# Antibody Fv mutations against a DUF6664 protein

The target is a DUF6664 domain-containing protein from Eubacteriales.

Target sequence: MAKDLSFSTFLDEYDTDFFDYLSKTSTACHSETRYKELTEKIKTLYEQYPNVRKVLDVDRPCELSAEECTALSEVLKCKNEIANLELKEVYFKGCIDCVSYLKKLSIL

Starting Fv, numbered sequentially along each chain: VH: QVQLQQSGPRLVRPSQTLSLTCAISGDSVTRRSVAWSWIRQSPSRGLEWLGRTSLPDPWLNDYAVSVKSRITVNPDTSRNQFTLQLNSVTPEDTALYYCARTSQSDPGSAIWGQGTLVTVSS VL: QSALTQPASVSGSPGQSITISCTGTSSNIGYDGFVSWYQQHPDKAPKVLLYEVSKRASGVSSRFSGSKSGNTASLTISGLQAEDQADYHCSSEDYYFRIVFGGGTKLTVL

The predicted pose of the binder on its target:
């Protein structure tokens, strides 16, 4: 008997929307105090240095001064920490999804 | 075949909050290279860009100076939509309201909702 | 009232060329603000004609061209046709990425 795995994980039900699923899951951290602090720091740096925002988020080239390059580095550090917060949410969602998968297979 | 479907009231009383919703099909509100925008048009004021929300990490909101004290544009990732809230409306807020998906790097790819005529009167 | 100044109306005869001006400031058009032009027929949503000053949107005739000098952008329509009768709007982005529009120009084709 071939596997009759009518079980569905995120990947089985939402394969064409996998990155949309991950994006939605990652937004769970957006209410956290640390996320808000990092976001406000980025916004403050963008208000001070619009050319940094222009390069990073508007995707248009421009010359940056040394001071603007320092600000760019700080924005990238903030964005990296945000990504880690979001990855944590995705990781634990995967753990939850695995429990559902094992239950469908009657292993649990 | 991305489509934007607007909904919300057509009549709002002065001093109340105008709330409009733009539902997205064929795309995700979390798409990174675009912005989710509100624009309005009236005979007396012409076209006015009101604001946008975008997710380049973090979510960024940009608002027109003229409305920034009264406006909020919010994404709703669970329903795949975005909303406009405009507080303390006056008859000068009477306009045809559009939602749009816009891109600063490719403005020609903009997608507009069908438009919602909102009247603010007693 | 509009952040960008356009003439209220222009007119031309079929086959002529016309130019619509759009004047802003050093903080938008004069800085690095990309200029976009929109065509709007009655009871229709605006449609992008040009973006980044002079780039034509897909499907837009080469009769439409754009330029910018200092704080002023220009839309030129050559070989004017009856269907070009519409409202034309310019927009620009300011230094803080906010969008500002002109007041619009009504083009009449005589």
């Amino acid at each position: 008997m071939a596997k009759d795995l009518s079980f569905s994980t995120f990947l089985d039900e939402y394969d064409t929307d996998f990155f949309d699923y991950l994006s939605k899951t990652s937004t769970a951290c957006h209410s956290e105090t640390r996320y808000k602090e990092l976001t406000e720091k980025i916004k403050t740096l963008y208000e001070q240095y619009p050319n940094v925002r222009k390069v990073l988020d508007v995707d248009r080239p421009c010359e940056l001064s040394a001071e603007e390059c320092t600000a760019l580095s700080e924005v990238l550090k903030c964005k990296n920490e945000i990504a880690n917060l979001e990855l944590k949410e995705v990781y634990f969602k995967g753990c939850i999804d695995c429990v559902s998968y094992l239950k469908k297979l009657s292993i649990l | 075949q991305v489509q934007l479907q607007q909904s919300g009231p057509r009549l709002v009383r002065p001093s109340q909050t105008l709330s409009l919703t733009c539902a997205i099909s064929g795309d995700s509100v979390t798409r990174r290279s675009v912005a989710w925008s509100w624009i309005r048009q009236s005979p007396s004021r012409g076209l006015e860009w009101l604001g946008r929300t975008s997710l380049p990490d973090p979510w960024l909101n940009d608002y027109a100076v003229s409305v920034k004290s009264r406006i909020t544009v919010n994404p709703d990732t669970s329903r795949n939509q975005f909303t406009l809230q405009l507080n303390s409306v006056t008859p000068e807020d009477t306009a045809l309201y559009y939602c749009a998906r816009t891109s600063q790097s490719d403005p020609g790819s903009a997608i507009w909702g069908q438009g919602t005529l909102v009247t603010v009167s007693s | 009232q509009s952040a960008l100044t356009q003439p209220a109306s222009v007119s031309g005869s079929p086959g002529q060329s016309i130019t619509i001006s759009c004047t802003g400031t050093s903080s938008n058009i004069g800085y690095d603000g990309f200029v976009s032009w929109y065509q709007q027929h009655p009871d229709k949503a605006p449609k992008v004609l040009l973006y980044e000053v002079s780039k034509r949107a897909s499907g837009v005739s080469s009769r439409f061209s754009g330029s910018k000098s200092g704080n002023t952008a220009s839309l030129t329509i050559s070989g004017l046709q009856a269907e070009d009768q519409a409202d034309y709007h310019c927009s620009s982005e300011d230094y803080y990425f906010r969008i500002v529009f002109g007041g619009g120009t009504k083009l009449t084709v005589l």

All structures and binding effects here are predicted by computation, not measured.

## Light-chain loops and the target helices

Light-chain D32W leaves computed binding about the same. This CDR-L1 aspartate forms a salt bridge with target K54, whereas tryptophan lies against the lysine. Heavy-chain packing grows elsewhere, but light-chain E93 loses its salt bridge to target R60, so gains and losses may cancel. The starting Fv remains the parent, the design to beat.

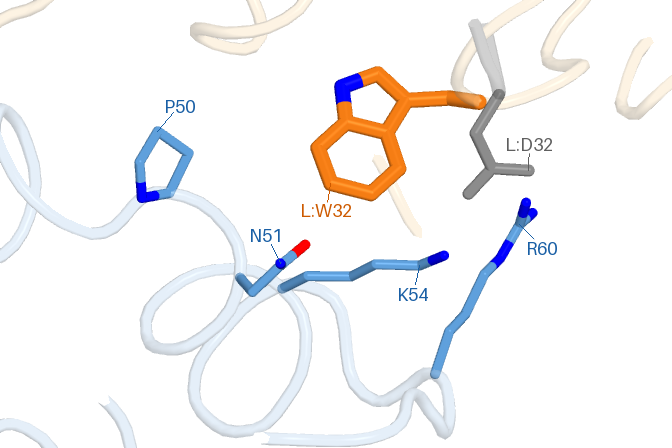
Light-chain D32W near target K54, with the old side chain gray, the new one orange and target residues blue. In every panel, a dashed line is a polar contact in that particular model; the text goes by what most predictions agree on, which may be fewer bonds.

Heavy-chain T30D with light-chain F97V ranks far worse. In the parent, the threonine hydrogen-bonds to target S23, and the CDR-L3 phenylalanine spans target P50, R53, K54 and V58. Valine is probably too short to cover that patch, but the design has no reliable pose, and either mutation could be responsible.

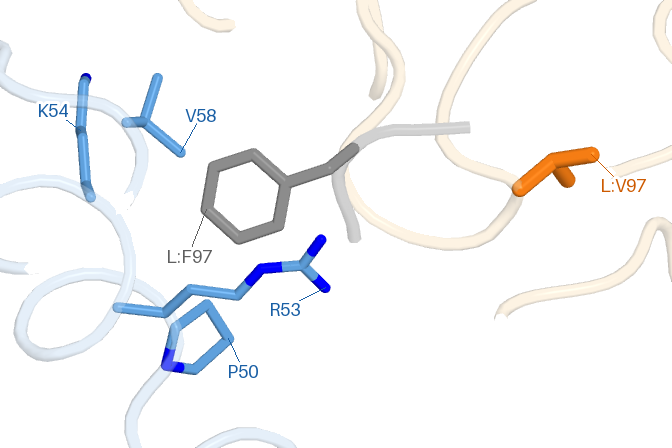
Light-chain F97V, overlaid on the parent's pose beside target P50, R53, K54 and V58.

## CDR-H2 and the CDR3 loops

Heavy-chain L60Y ranks about level with the parent. Tyrosine keeps the leucine's contacts with target Y46 and R53 and also reaches K43. There seems to be room for a ring in this part of CDR-H2, but little reward, and leucine stays.

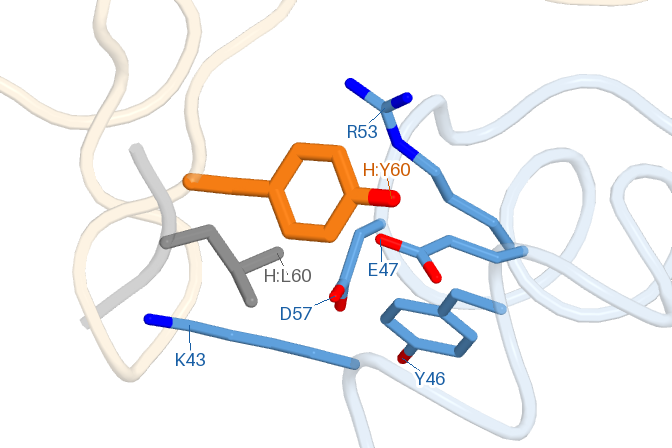
Heavy-chain L60Y with target K43, Y46 and R53.

Predicted affinity hardly moves with heavy-chain P56I. Both residues rest against target D57 and hydrogen-bond through their backbone to target K79. That bond needs no particular side chain, which may explain the tolerance.

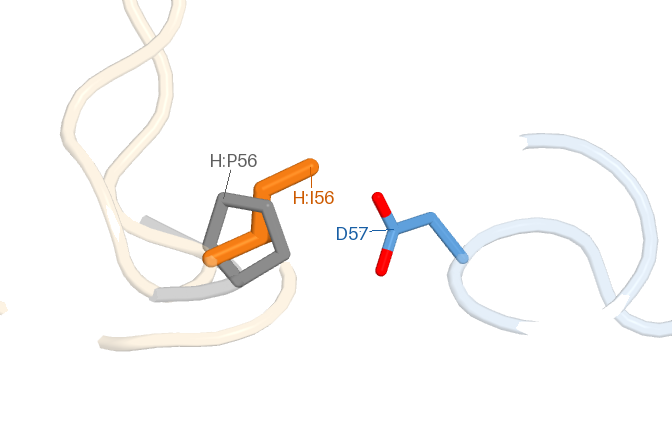
Heavy-chain P56I beside target D57.

Pairing heavy-chain Q104R with light-chain F97L gives a near tie, so the parent stands. In CDR-H3, arginine touches target V58 as glutamine does. Leucine holds target R53 and K54 but gives up P50 and V58. New backbone hydrogen bonds, from light-chain D32 to target R60 and light-chain Y95 to target K54, may compensate.

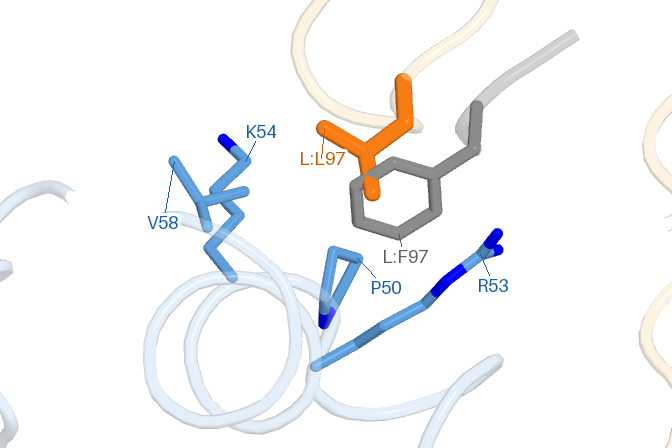
Light-chain F97L with target P50, R53, K54 and V58.

Heavy-chain P58I plus heavy-chain Q104K is expected to enhance affinity, and this design becomes the parent. Isoleucine retains the proline's packing against target T39 and I42 and extends along the helix to K43. Lysine exchanges the glutamine's contact with target V58 for a hydrogen bond to the backbone of target D57. Meanwhile, heavy-chain D57 trades its backbone hydrogen bond to target K79 for a salt bridge and escapes the like charge of target E86. Fuller packing and better charge pairing plausibly both help, though the two mutations cannot be credited separately.

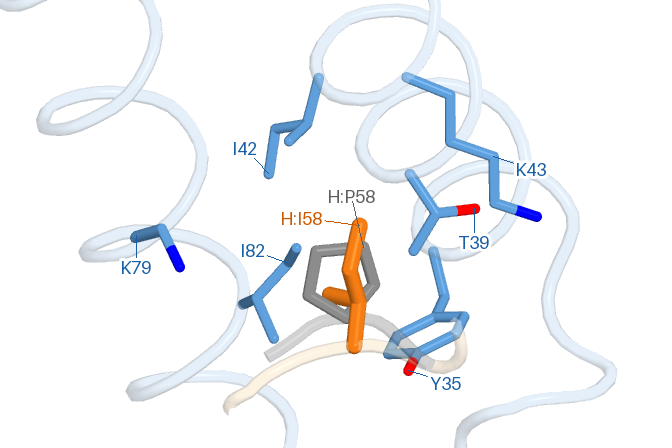
Heavy-chain P58I among target T39, I42, K43 and K79.

## The light chain from target P50 to R60

Computed binding goes down with light-chain Y31D and F97Y. The tyrosine at 31 only grazes target K54 in this parent, and aspartate makes no lasting contact. The new tyrosine at 97 hydrogen-bonds to the backbone of target P50 and K54 but loses packing with P50 and V58. Heavy-chain P56 also leaves target D57. The added bonds apparently do not repay these losses.

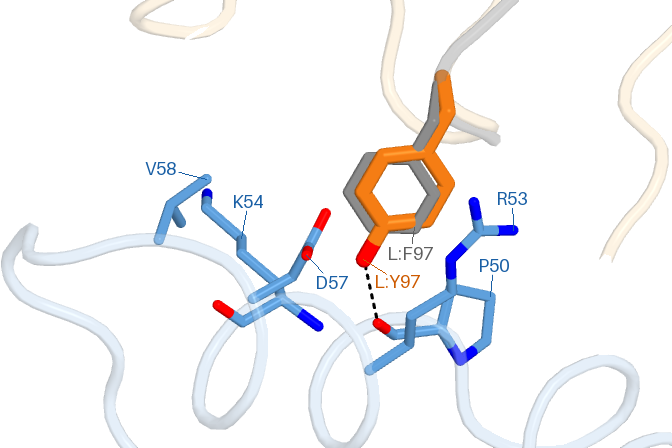
Light-chain F97Y facing target P50, R53, K54 and V58.

Light-chain Y95L with F97Y is inferior by the score. Tyrosine 97 makes the same backbone bonds, this time keeping target V58. Leucine 95 only brushes target P50, where the original ring sits firmly, and heavy-chain I58 loses target K43. Aromatic rings stack well on proline, so losing one may hurt, as may burying the new hydroxyl at 97.

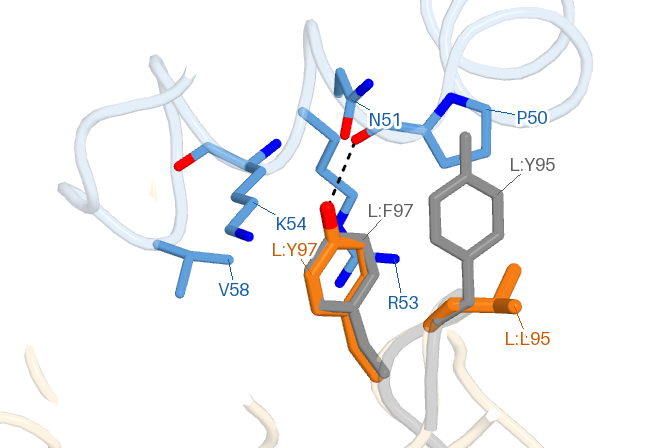
Light-chain Y95L and F97Y around target P50, R53, K54 and V58.

Light-chain E93D has little effect on the ranking and is not kept. Aspartate, one carbon shorter, loses the glutamate's salt bridge to target R60, which suggests that this ion pair contributes little overall.

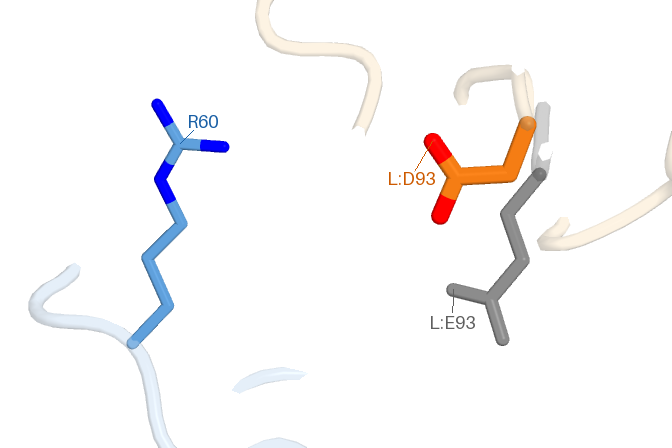
Light-chain E93D near target R60.

Together, light-chain G33W and F97E are predicted to diminish binding sharply. Tryptophan reaches target R60, where glycine has no contact, but glutamate loses everything the phenylalanine touches. Light-chain Y95 and Y96 both come off target P50, while heavy-chain R32 picks up target S23, S26 and E86, suggesting a shifted pose. A charge at a packing position is the likelier culprit, though it is not tested alone.

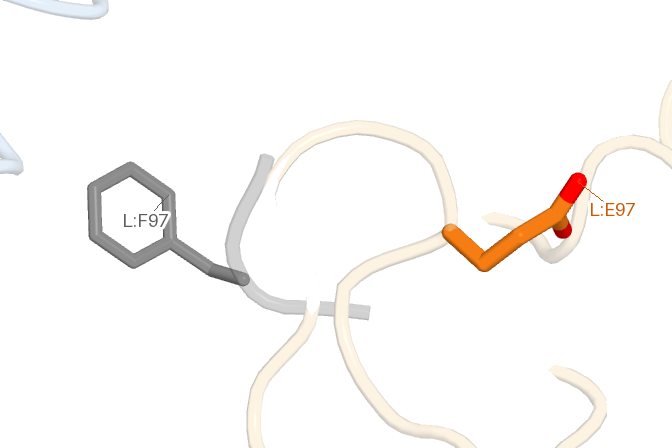
Light-chain F97E, with the parent overlaid on the new pose and no target residue close enough to draw.

## CDR-H2 and the CDR1 loops

With heavy-chain D57Y, computed binding is essentially unchanged, as is the parent. The salt bridge to target K79 gives way to packing against that lysine. Lysine offers both a charged tip and a hydrocarbon stem, and either seems serviceable here.

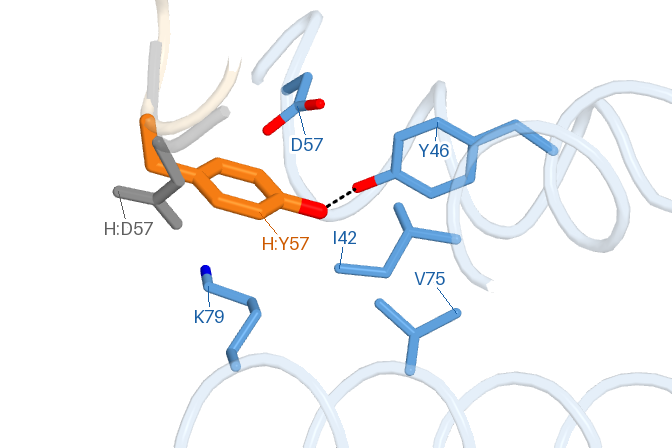
Heavy-chain D57Y with target I42, Y46 and K79.

The design with light-chain Y31T and F34Q ranks better and takes over as parent. Threonine drops the tyrosine's glancing contact with target K54, and glutamine lies against target R60 just as phenylalanine does. Smaller polar residues may suit this charged edge, but the contacts do not explain the gain or show which mutation supplies it.

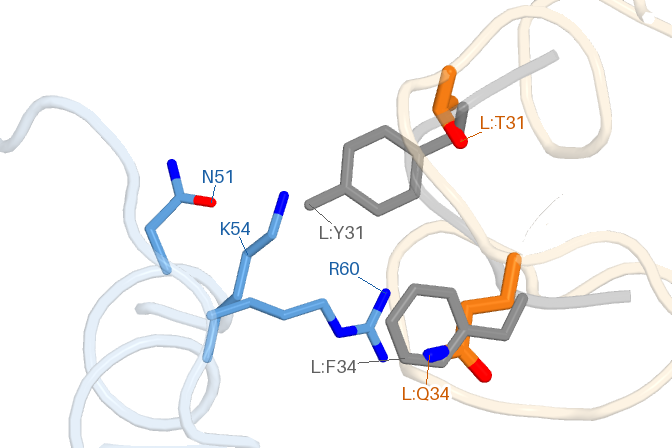
Light-chain Y31T and F34Q near target N51, K54 and R60.

Heavy-chain V34S is predicted to boost binding and is carried forward. Neither valine nor serine makes a stable target contact from this CDR-H1 position. The gain belongs to this mutation alone, but its cause is presumably indirect, perhaps a change in how the loop sits.

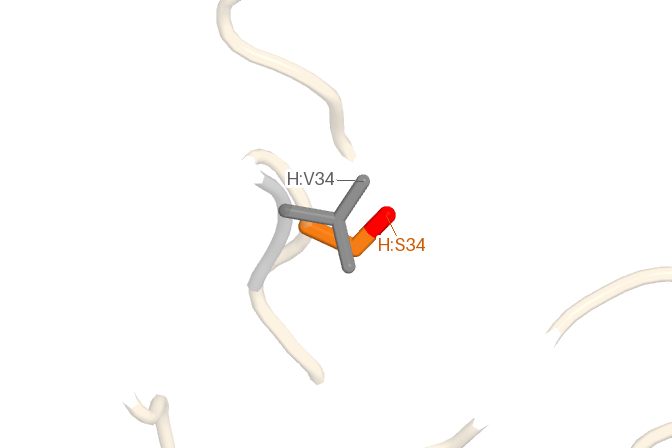
Heavy-chain V34S, with no target residue close enough to draw.

## Heavy- and light-chain packing positions

Combining heavy-chain L60Y with light-chain Y95V is expected to reduce affinity. Leucine 60 touches only target Y46 in this parent, and tyrosine adds K43 and R53. Valine 95, however, scarcely reaches target P50. Since heavy-chain L60Y alone is neutral in the starting Fv, suspicion falls on losing the light-chain ring, consistent with the Y95L design.

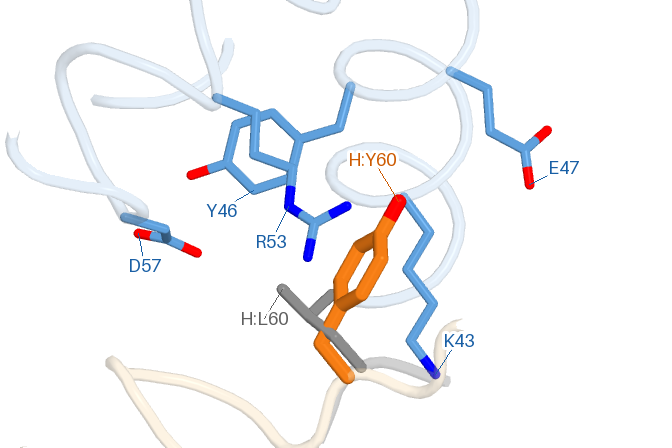
Heavy-chain L60Y alongside target K43, Y46 and R53.

Light-chain Y96F is about equal by the score, and tyrosine stays. Both rings lean on target P50, so the hydroxyl appears dispensable.

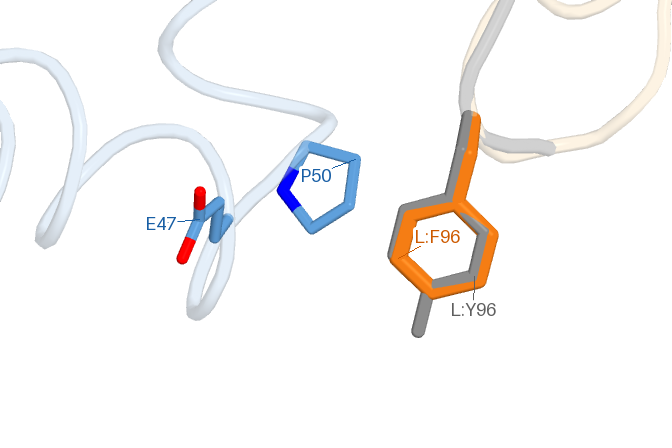
Light-chain Y96F beside target E47 and P50.

Heavy-chain A35E with light-chain Q34F ranks worse. Neither residue at heavy-chain 35 holds a target contact, and the restored phenylalanine meets target R60 as glutamine does, so the contacts offer no explanation. The reversion may undo some of the earlier gain, or glutamate may fit poorly within the Fv.

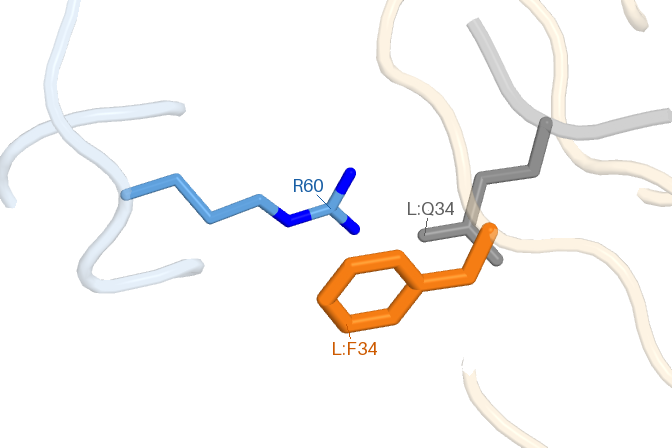
Light-chain Q34F against target R60.

Computed binding goes down steeply with heavy-chain I58Y and light-chain F97I. Tyrosine keeps target T39 and I42 but replaces packing against K43 with a hydrogen bond to its backbone. Isoleucine 97 keeps target R53 and K54 while losing P50 and V58. The F97L design loses those same contacts without a net penalty, so isoleucine's branching or the bulk at heavy-chain 58 may matter too.

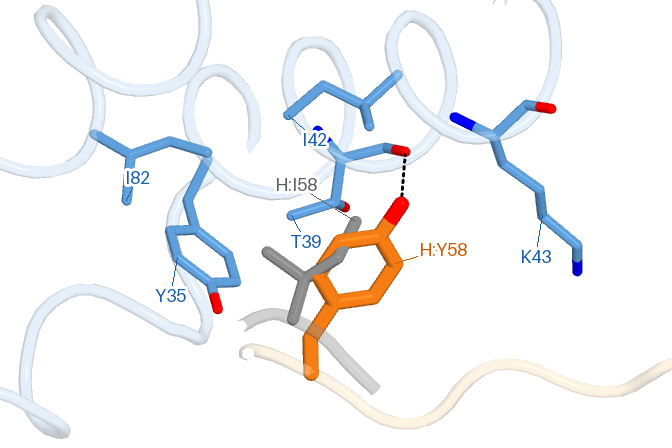
Heavy-chain I58Y among target T39, I42 and K43.

Heavy-chain I58L with light-chain F97I is far inferior by the score. Leucine contacts target T39, I42 and Y46 and makes a backbone hydrogen bond to K43, while isoleucine 97 again holds only target R53 and K54. CDR-H2 also rearranges its contacts: heavy-chain D57 loses its salt bridge to target K79 and approaches the like charge of E86. The shared F97I is a reasonable suspect in both designs, but neither isolates it.

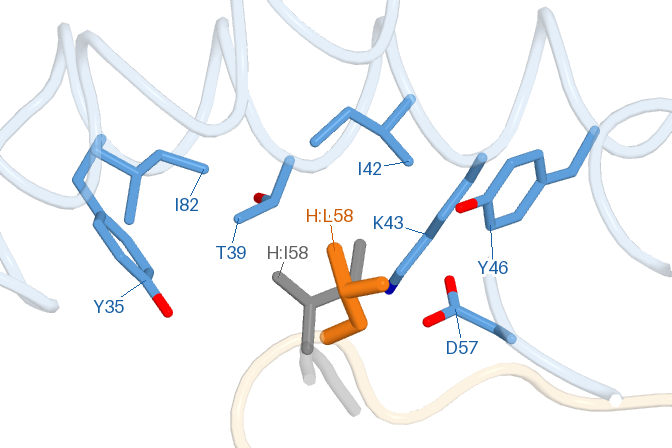
Heavy-chain I58L with target T39, I42, K43 and Y46.

## The whole interface

The best design carries heavy-chain V34S, P58I and Q104K with light-chain Y31T and F34Q. It ranks far better than the start, and its interface is confidently predicted.

Its sequence: VH: QVQLQQSGPRLVRPSQTLSLTCAISGDSVTRRSSAWSWIRQSPSRGLEWLGRTSLPDIWLNDYAVSVKSRITVNPDTSRNQFTLQLNSVTPEDTALYYCARTSKSDPGSAIWGQGTLVTVSS VL: QSALTQPASVSGSPGQSITISCTGTSSNIGTDGQVSWYQQHPDKAPKVLLYEVSKRASGVSSRFSGSKSGNTASLTISGLQAEDQADYHCSSEDYYFRIVFGGGTKLTVL

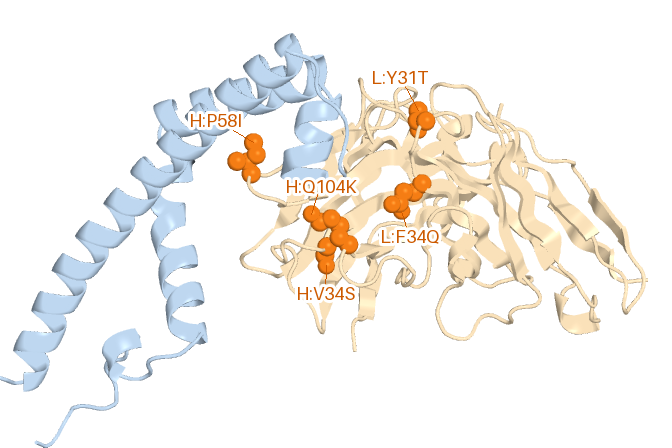
The whole complex, with the target pale blue, the Fv pale orange and side chains that differ from the start as orange spheres.

The predictions favor an aromatic CDR-L3, with light-chain Y95 and Y96 against target P50, and light-chain F97 across target P50, R53, K54 and V58. Phenylalanine serves equally at 96. In CDR-H2, they favor hydrophobic packing, with heavy-chain I58 on target T39, I42 and K43, and leucine or tyrosine at heavy-chain 60 on target Y46.

Complementary charges surround that packing. In the best model, heavy-chain K104 bonds to the backbone of target D57 and pairs with target D59, heavy-chain D57 and D62 pair with target K79 and R53, and light-chain D32 and E93 pair with target K54 and R60. The salt bridges tested singly appear replaceable. Serine is preferred at heavy-chain 34, as is the polar combination of light-chain T31 and Q34.

The predictions argue against aliphatic replacements at light-chain 95 and against valine, isoleucine, glutamate or tyrosine at light-chain 97, although all that evidence comes from paired mutations. They favor keeping the existing ring packing over trading it for extra hydrogen bonds.